User: The target is recombinase RecA from Actinomycetes, possibly a single domain, and the binder is a nanobody.

Target sequence: MTDDLDHDDQHDQSPTEDVRELADIPAIEVITKAIVMLMSSSAEKLGLSSPDPDESPHRDLDEARRLITALAGLVAASVEYLGPHAAPIRDGLQSLQKAFREASAVPDEPGQGPGEKYLR

Starting nanobody: EVQLVESGGGLVQPGGSLTLSCAASGFRIIVFGFAWYRQAPGKKRELVAAISILGDADYMDSVKGRFTISRDNAKNSVYLQMNSLRAEDTAVYYCARLTFDDTEVESWGQGTLVTVSS

Where do they meet?

Model: The site is mostly helical, around target residues 32–43 and 85–96, with a loop at 48–51. Numbering is sequential along each chain, not an antibody scheme. All structures and outcomes here are computed, and none has been checked by experiment.

User: What does I53→W/D102→I do to the nanobody?

Model: I53 in CDR2 rests against target V36 and M39, while D102 in CDR3 grazes target P15 and T16. The modelled interface deteriorates. No reliable pose emerges, though tryptophan may be too bulky at 53.

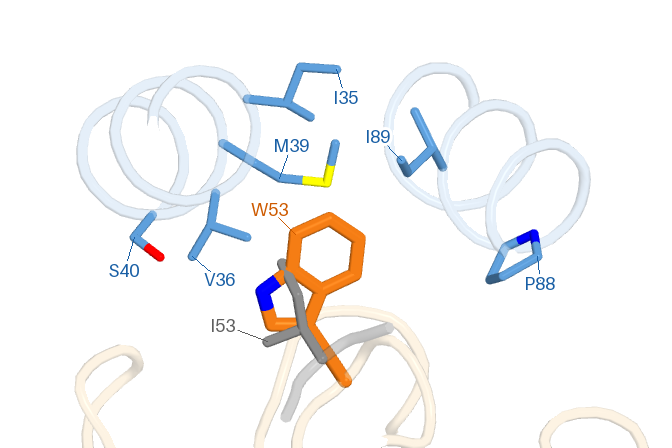
I53→W near target V36 and M39, with the old side chain gray, the new one orange and target residues blue. Dashes in these pictures mark polar contacts in a single prediction; a bond that most other predictions lack is treated as absent in the text.

User: And F32→L/D58→T/F100→K?

Model: F32 in CDR1 meets target L48 and S49, D58 in CDR2 brushes target P15, and F100 in CDR3 covers target M37 and S40. The predicted interface worsens. Its geometry is uncertain, but lysine may suit the methionine surface poorly.

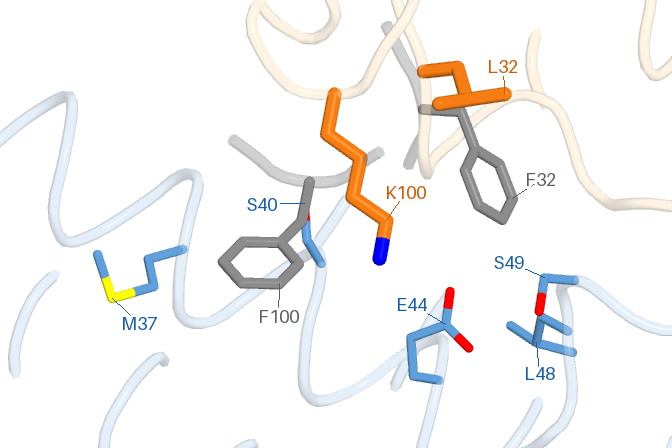
F100→K and F32→L near target M37, S40, L48 and S49.

User: What about A50→L/L54→I?

Model: Both lie in CDR2, A50 against target P15 and L54 among target V36, H85 and I89. The modelled interface holds about level, so the starting design remains the parent. L50 has no steady partner, while I54 keeps leucine's contacts and adds target T32, suggesting that a similar aliphatic side chain fits.

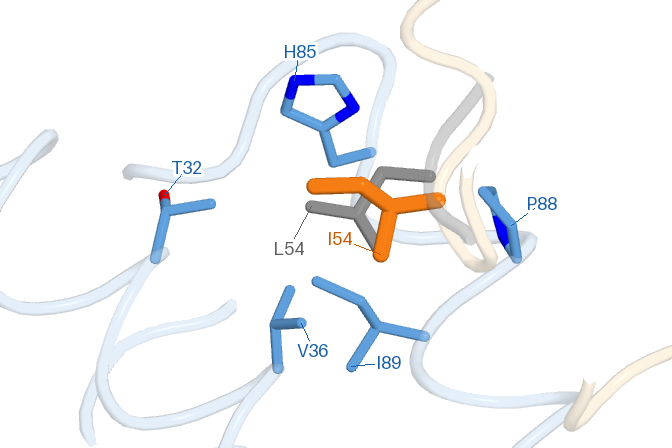
L54→I among target T32, V36, H85 and I89.

User: How does V31→Q/L54→I/D56→H fare?

Model: V31 in CDR1 touches target A43 and L96, L54 adjoins target V36, H85 and I89, and D56 in CDR2 hydrogen-bonds to that histidine. This variant degrades the modelled interface, leaving no dependable pose. Since I54 seems tolerated, the polar glutamine or the missing aspartate is the likelier cause.

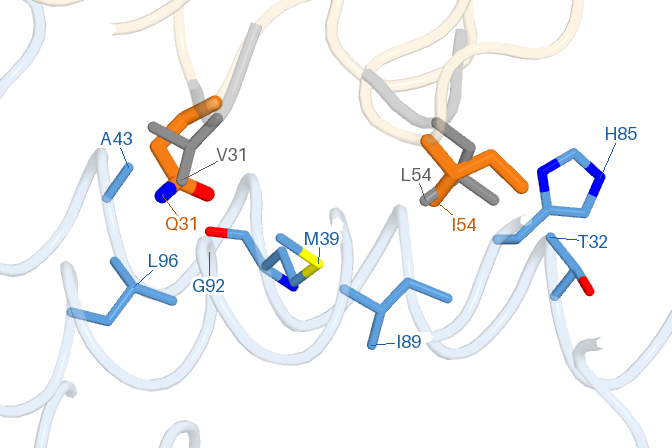
L54→I and V31→Q near target A43, H85, I89 and L96.

User: And G26→A/V31→S/L54→F?

Model: G26 in CDR1 has no steady contact, V31 meets target A43 and L96, and L54 meets target V36, H85 and I89. The interface deteriorates in the model. Placement is uncertain; serine may give up nonpolar contact, or phenylalanine may crowd its neighbours.

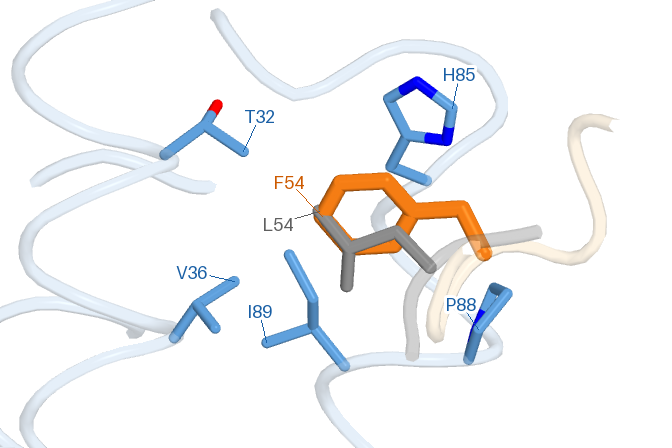
L54→F beside target V36, H85 and I89.

User: What happens with I30→F/I53→L?

Model: I30 in CDR1 lies on target D91 and G92, and I53 on target V36 and M39. The modelled interface improves greatly, making this the parent. In a shifted pose, F30 spans target L48, G92, S95 and L96, while L53 keeps isoleucine's partners. Glycine's lack of a side chain plausibly lets the ring lie close to the helix, although neither change is tested alone.

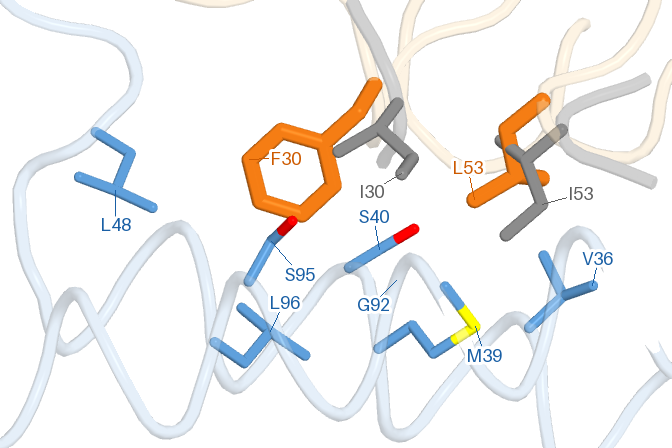
I30→F and I53→L with target V36, M39, L48, G92 and L96.

User: And R28→K/F32→I?

Model: In CDR1, R28 skims target L48, S95 and A99, and F32 leans on target S49. The result is a poorer modelled interface. The pose moves and K28 forms a backbone-to-backbone hydrogen bond with target L48, but I32 has no steady contact. Its branching near the backbone may suit this loop poorly.

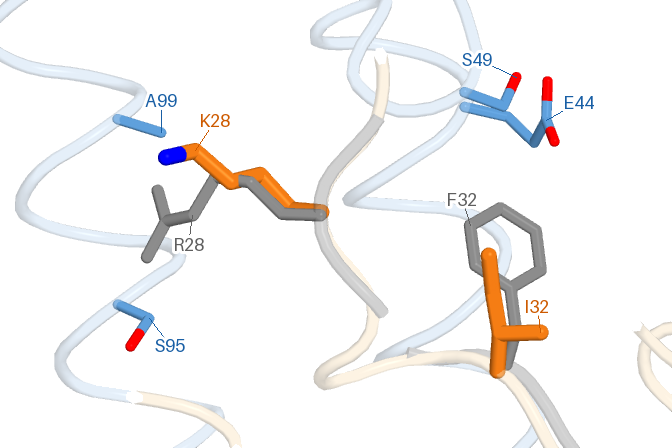
R28→K and F32→I near target E44, S49, S95 and A99.

User: What about R28→K/A57→T/F100→W?

Model: R28 skims target L48, S95 and A99, A57 in CDR2 has no steady partner, and F100 now rests on target S40. The modelled interface improves, and all three changes carry forward. K28 makes the backbone bond to target L48, T57 stays unengaged, and W100 reaches target V36 and M37. The larger ring probably covers this hydrophobic patch better, though its contribution isn't isolated.

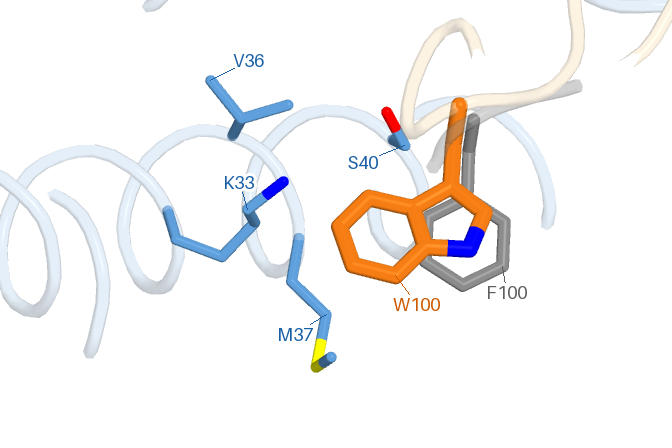
F100→W beside target K33, V36, M37 and S40.

User: How does F32→H/G55→L/T103→S fare?

Model: F32 contacts target S49, while G55 in CDR2 and T103 in CDR3 lack steady partners. The predicted interface improves, giving a new parent. As the pose adjusts, L55 meets target P88, V31 gains target M39, H32 only grazes target S49, and S103 remains unengaged. The added nonpolar packing may explain the combined gain.

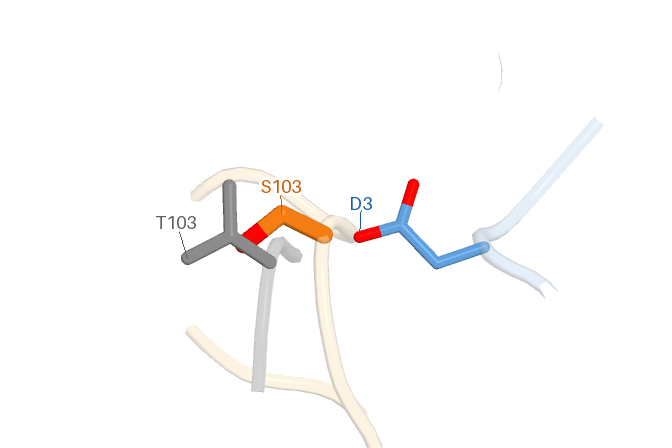
T103→S with target D3.

User: And F27→R/L54→K?

Model: F27 in CDR1 lies against target S49, and L54 against target V36, H85 and I89. The modelled interface deteriorates sharply. There is no trustworthy pose, but burying a charge in leucine's largely nonpolar niche would probably be costly.

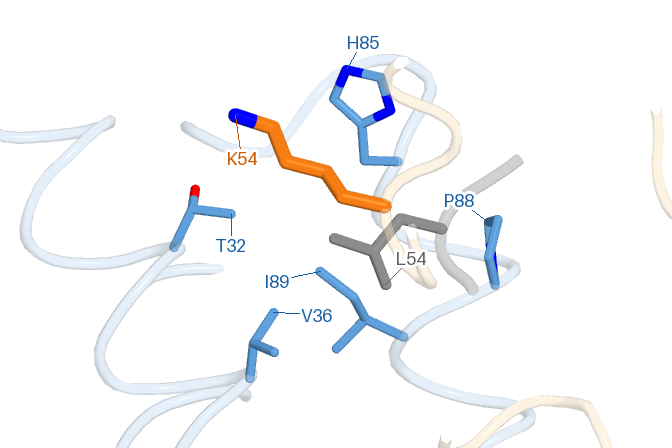
L54→K among target V36, H85 and I89.

User: What does F30→S/L54→W do?

Model: F30 bridges target L48, G92, S95 and L96, while L54 sits by target V36, H85 and I89. The model shows a much poorer interface, with no reliable placement. Serine cannot cover the ring's surface, and tryptophan may overfill the niche.

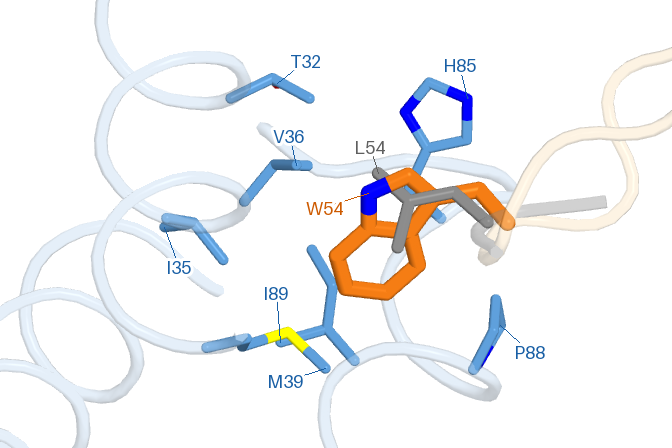
L54→W, with the variant laid onto the parent's pose, near target V36, M39, H85 and I89.

User: And L54→F/D58→L/W100→N?

Model: L54 occupies that same niche, D58 has no steady contact, and W100 covers target K33, V36 and M37. A large deterioration of the modelled interface follows. F54 adds target T32 and M39, but the pose shifts and L53 loses target V36. L58 finds no partner, and N100 merely brushes target V36 and S40. Losing tryptophan's packing may outweigh any additions.

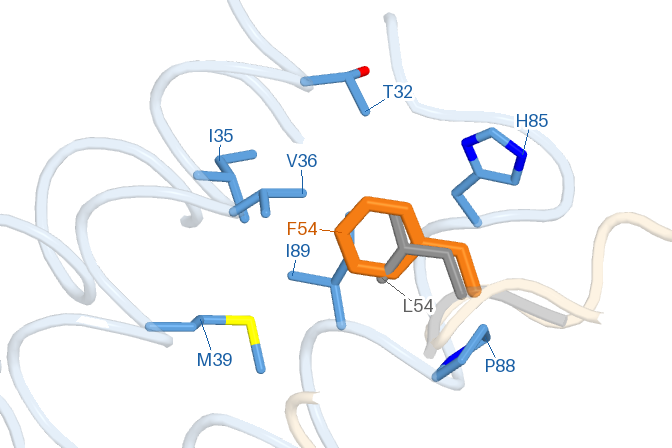
L54→F amid target T32, V36, M39, H85 and I89.

User: What about F27→N/V31→D/W100→D?

Model: F27 touches target S49, V31 target M39 and A43, and W100 target K33, V36 and M37. The predicted interface worsens greatly. No clear pose remains, probably because polar and charged groups replace hydrophobic packing.

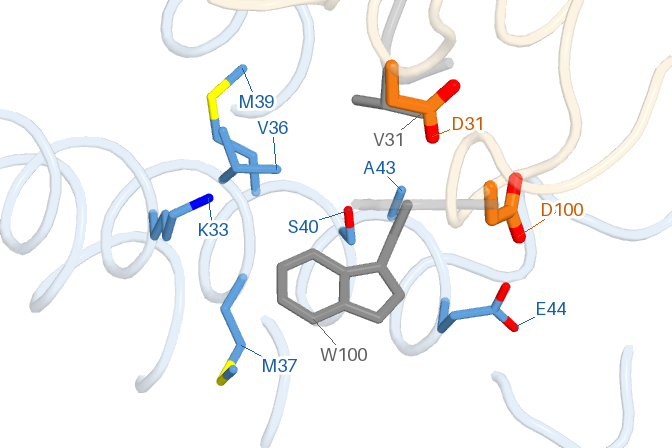
W100→D and V31→D near target V36, M37, M39 and A43.

User: How does K28→F/H32→T/L98→N fare?

Model: K28 bonds through its backbone to target L48, H32 grazes target S49, and L98 in CDR3 has no steady partner. The modelled interface deteriorates markedly. In a shifted pose, F28 keeps the bond and also presses against that leucine, while T32 and N98 lack steady contacts. These small differences don't explain so large a loss.

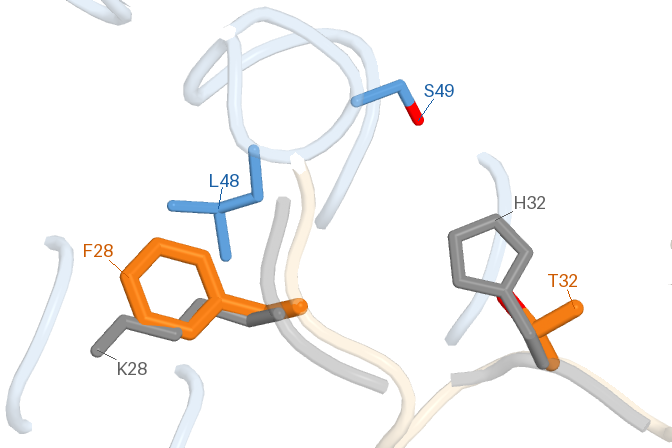
K28→F and H32→T beside target L48 and S49.

User: And V31→W/A50→L/W100→Q?

Model: V31 meets target M39 and A43, A50 now lacks a steady partner, and W100 covers target K33, V36 and M37. The modelled interface comes out far worse. W31 spreads onto target L48, G92, S95 and L96, L50 reaches target P15, and Q100 makes only glancing contacts. K28 loses its backbone bond and F30 loses target L48 and S95, suggesting that W31 displaces its neighbours.

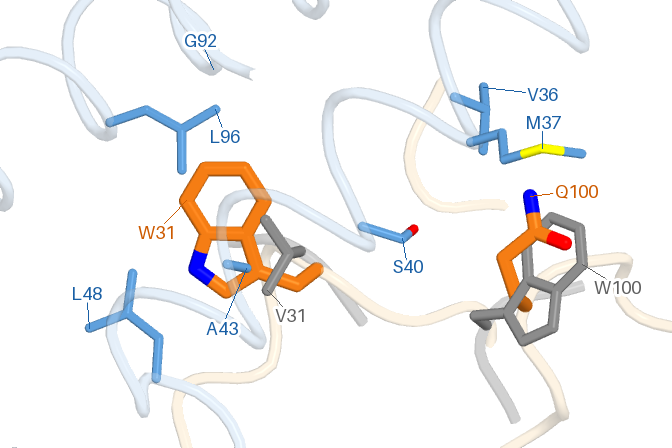
V31→W and W100→Q near target V36, M37, A43, L48 and L96.

User: What happens with F30→S/D58→L/S103→W?

Model: Only F30 has steady contacts, with target L48, G92, S95 and L96. The interface deteriorates severely in the model. Without a dependable pose the cause is uncertain, but both variants carrying S30 fare badly, which points to the missing ring.

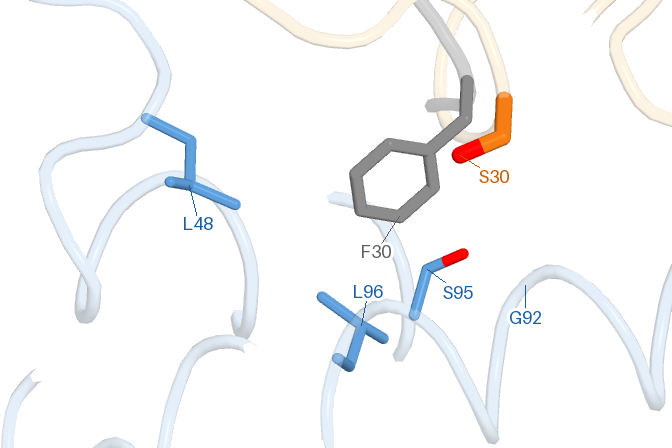
F30→S beside target L48, G92, S95 and L96.

User: And H32→Y/D56→K/L98→F?

Model: H32 brushes target S49, D56 touches and hydrogen-bonds to target H85, and L98 has no steady partner. The modelled interface worsens steeply. The pose shifts, Y32 skims target E44 and S49, K56 and F98 are unengaged, and W100 loses target K33. Lysine's charged side chain cannot accept a hydrogen bond as aspartate can, which probably contributes.

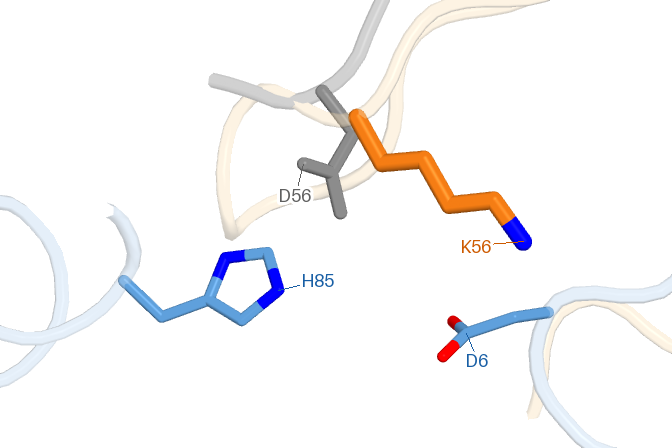
D56→K with target D6 and H85.

User: Which design is best overall?

Model: It combines I30→F/I53→L, R28→K/A57→T/F100→W and F32→H/G55→L/T103→S. Its interface is confidently predicted and far better than the starting one.

Final sequence: EVQLVESGGGLVQPGGSLTLSCAASGFKIFVHGFAWYRQAPGKKRELVAAISLLLDTDYMDSVKGRFTISRDNAKNSVYLQMNSLRAEDTAVYYCARLTWDDSEVESWGQGTLVTVSS

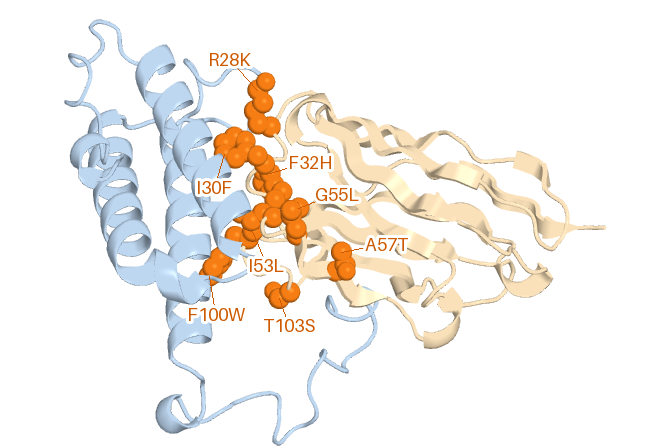
The final complex, with the target pale blue, the binder pale orange and side chains that differ from the start as orange spheres.

User: What does this target want from a binder?

Model: The predictions favor hydrophobic side chains sized to their positions, though changes made together leave individual roles inferred. Aromatic rings suit two places: F30 across target L48, G92, S95 and L96, and W100 over target K33, V36 and M37. Aliphatic residues supply further packing, with V31 on target M39 and A43, L53 on target V36 and M39, L54 among target V36, H85 and I89, and L55 on target P88. D56 hydrogen-bonds to target H85, while F27 and the backbone of K28 hold the target loop at S49 and L48.

The predictions disfavor variants with polar or charged replacements at binder positions 30, 31, 54 or 100, large rings at 31, 53 or 54, or loss of aspartate at 56. Extra contacts from a bigger residue seem to offer little when they cost its neighbours theirs.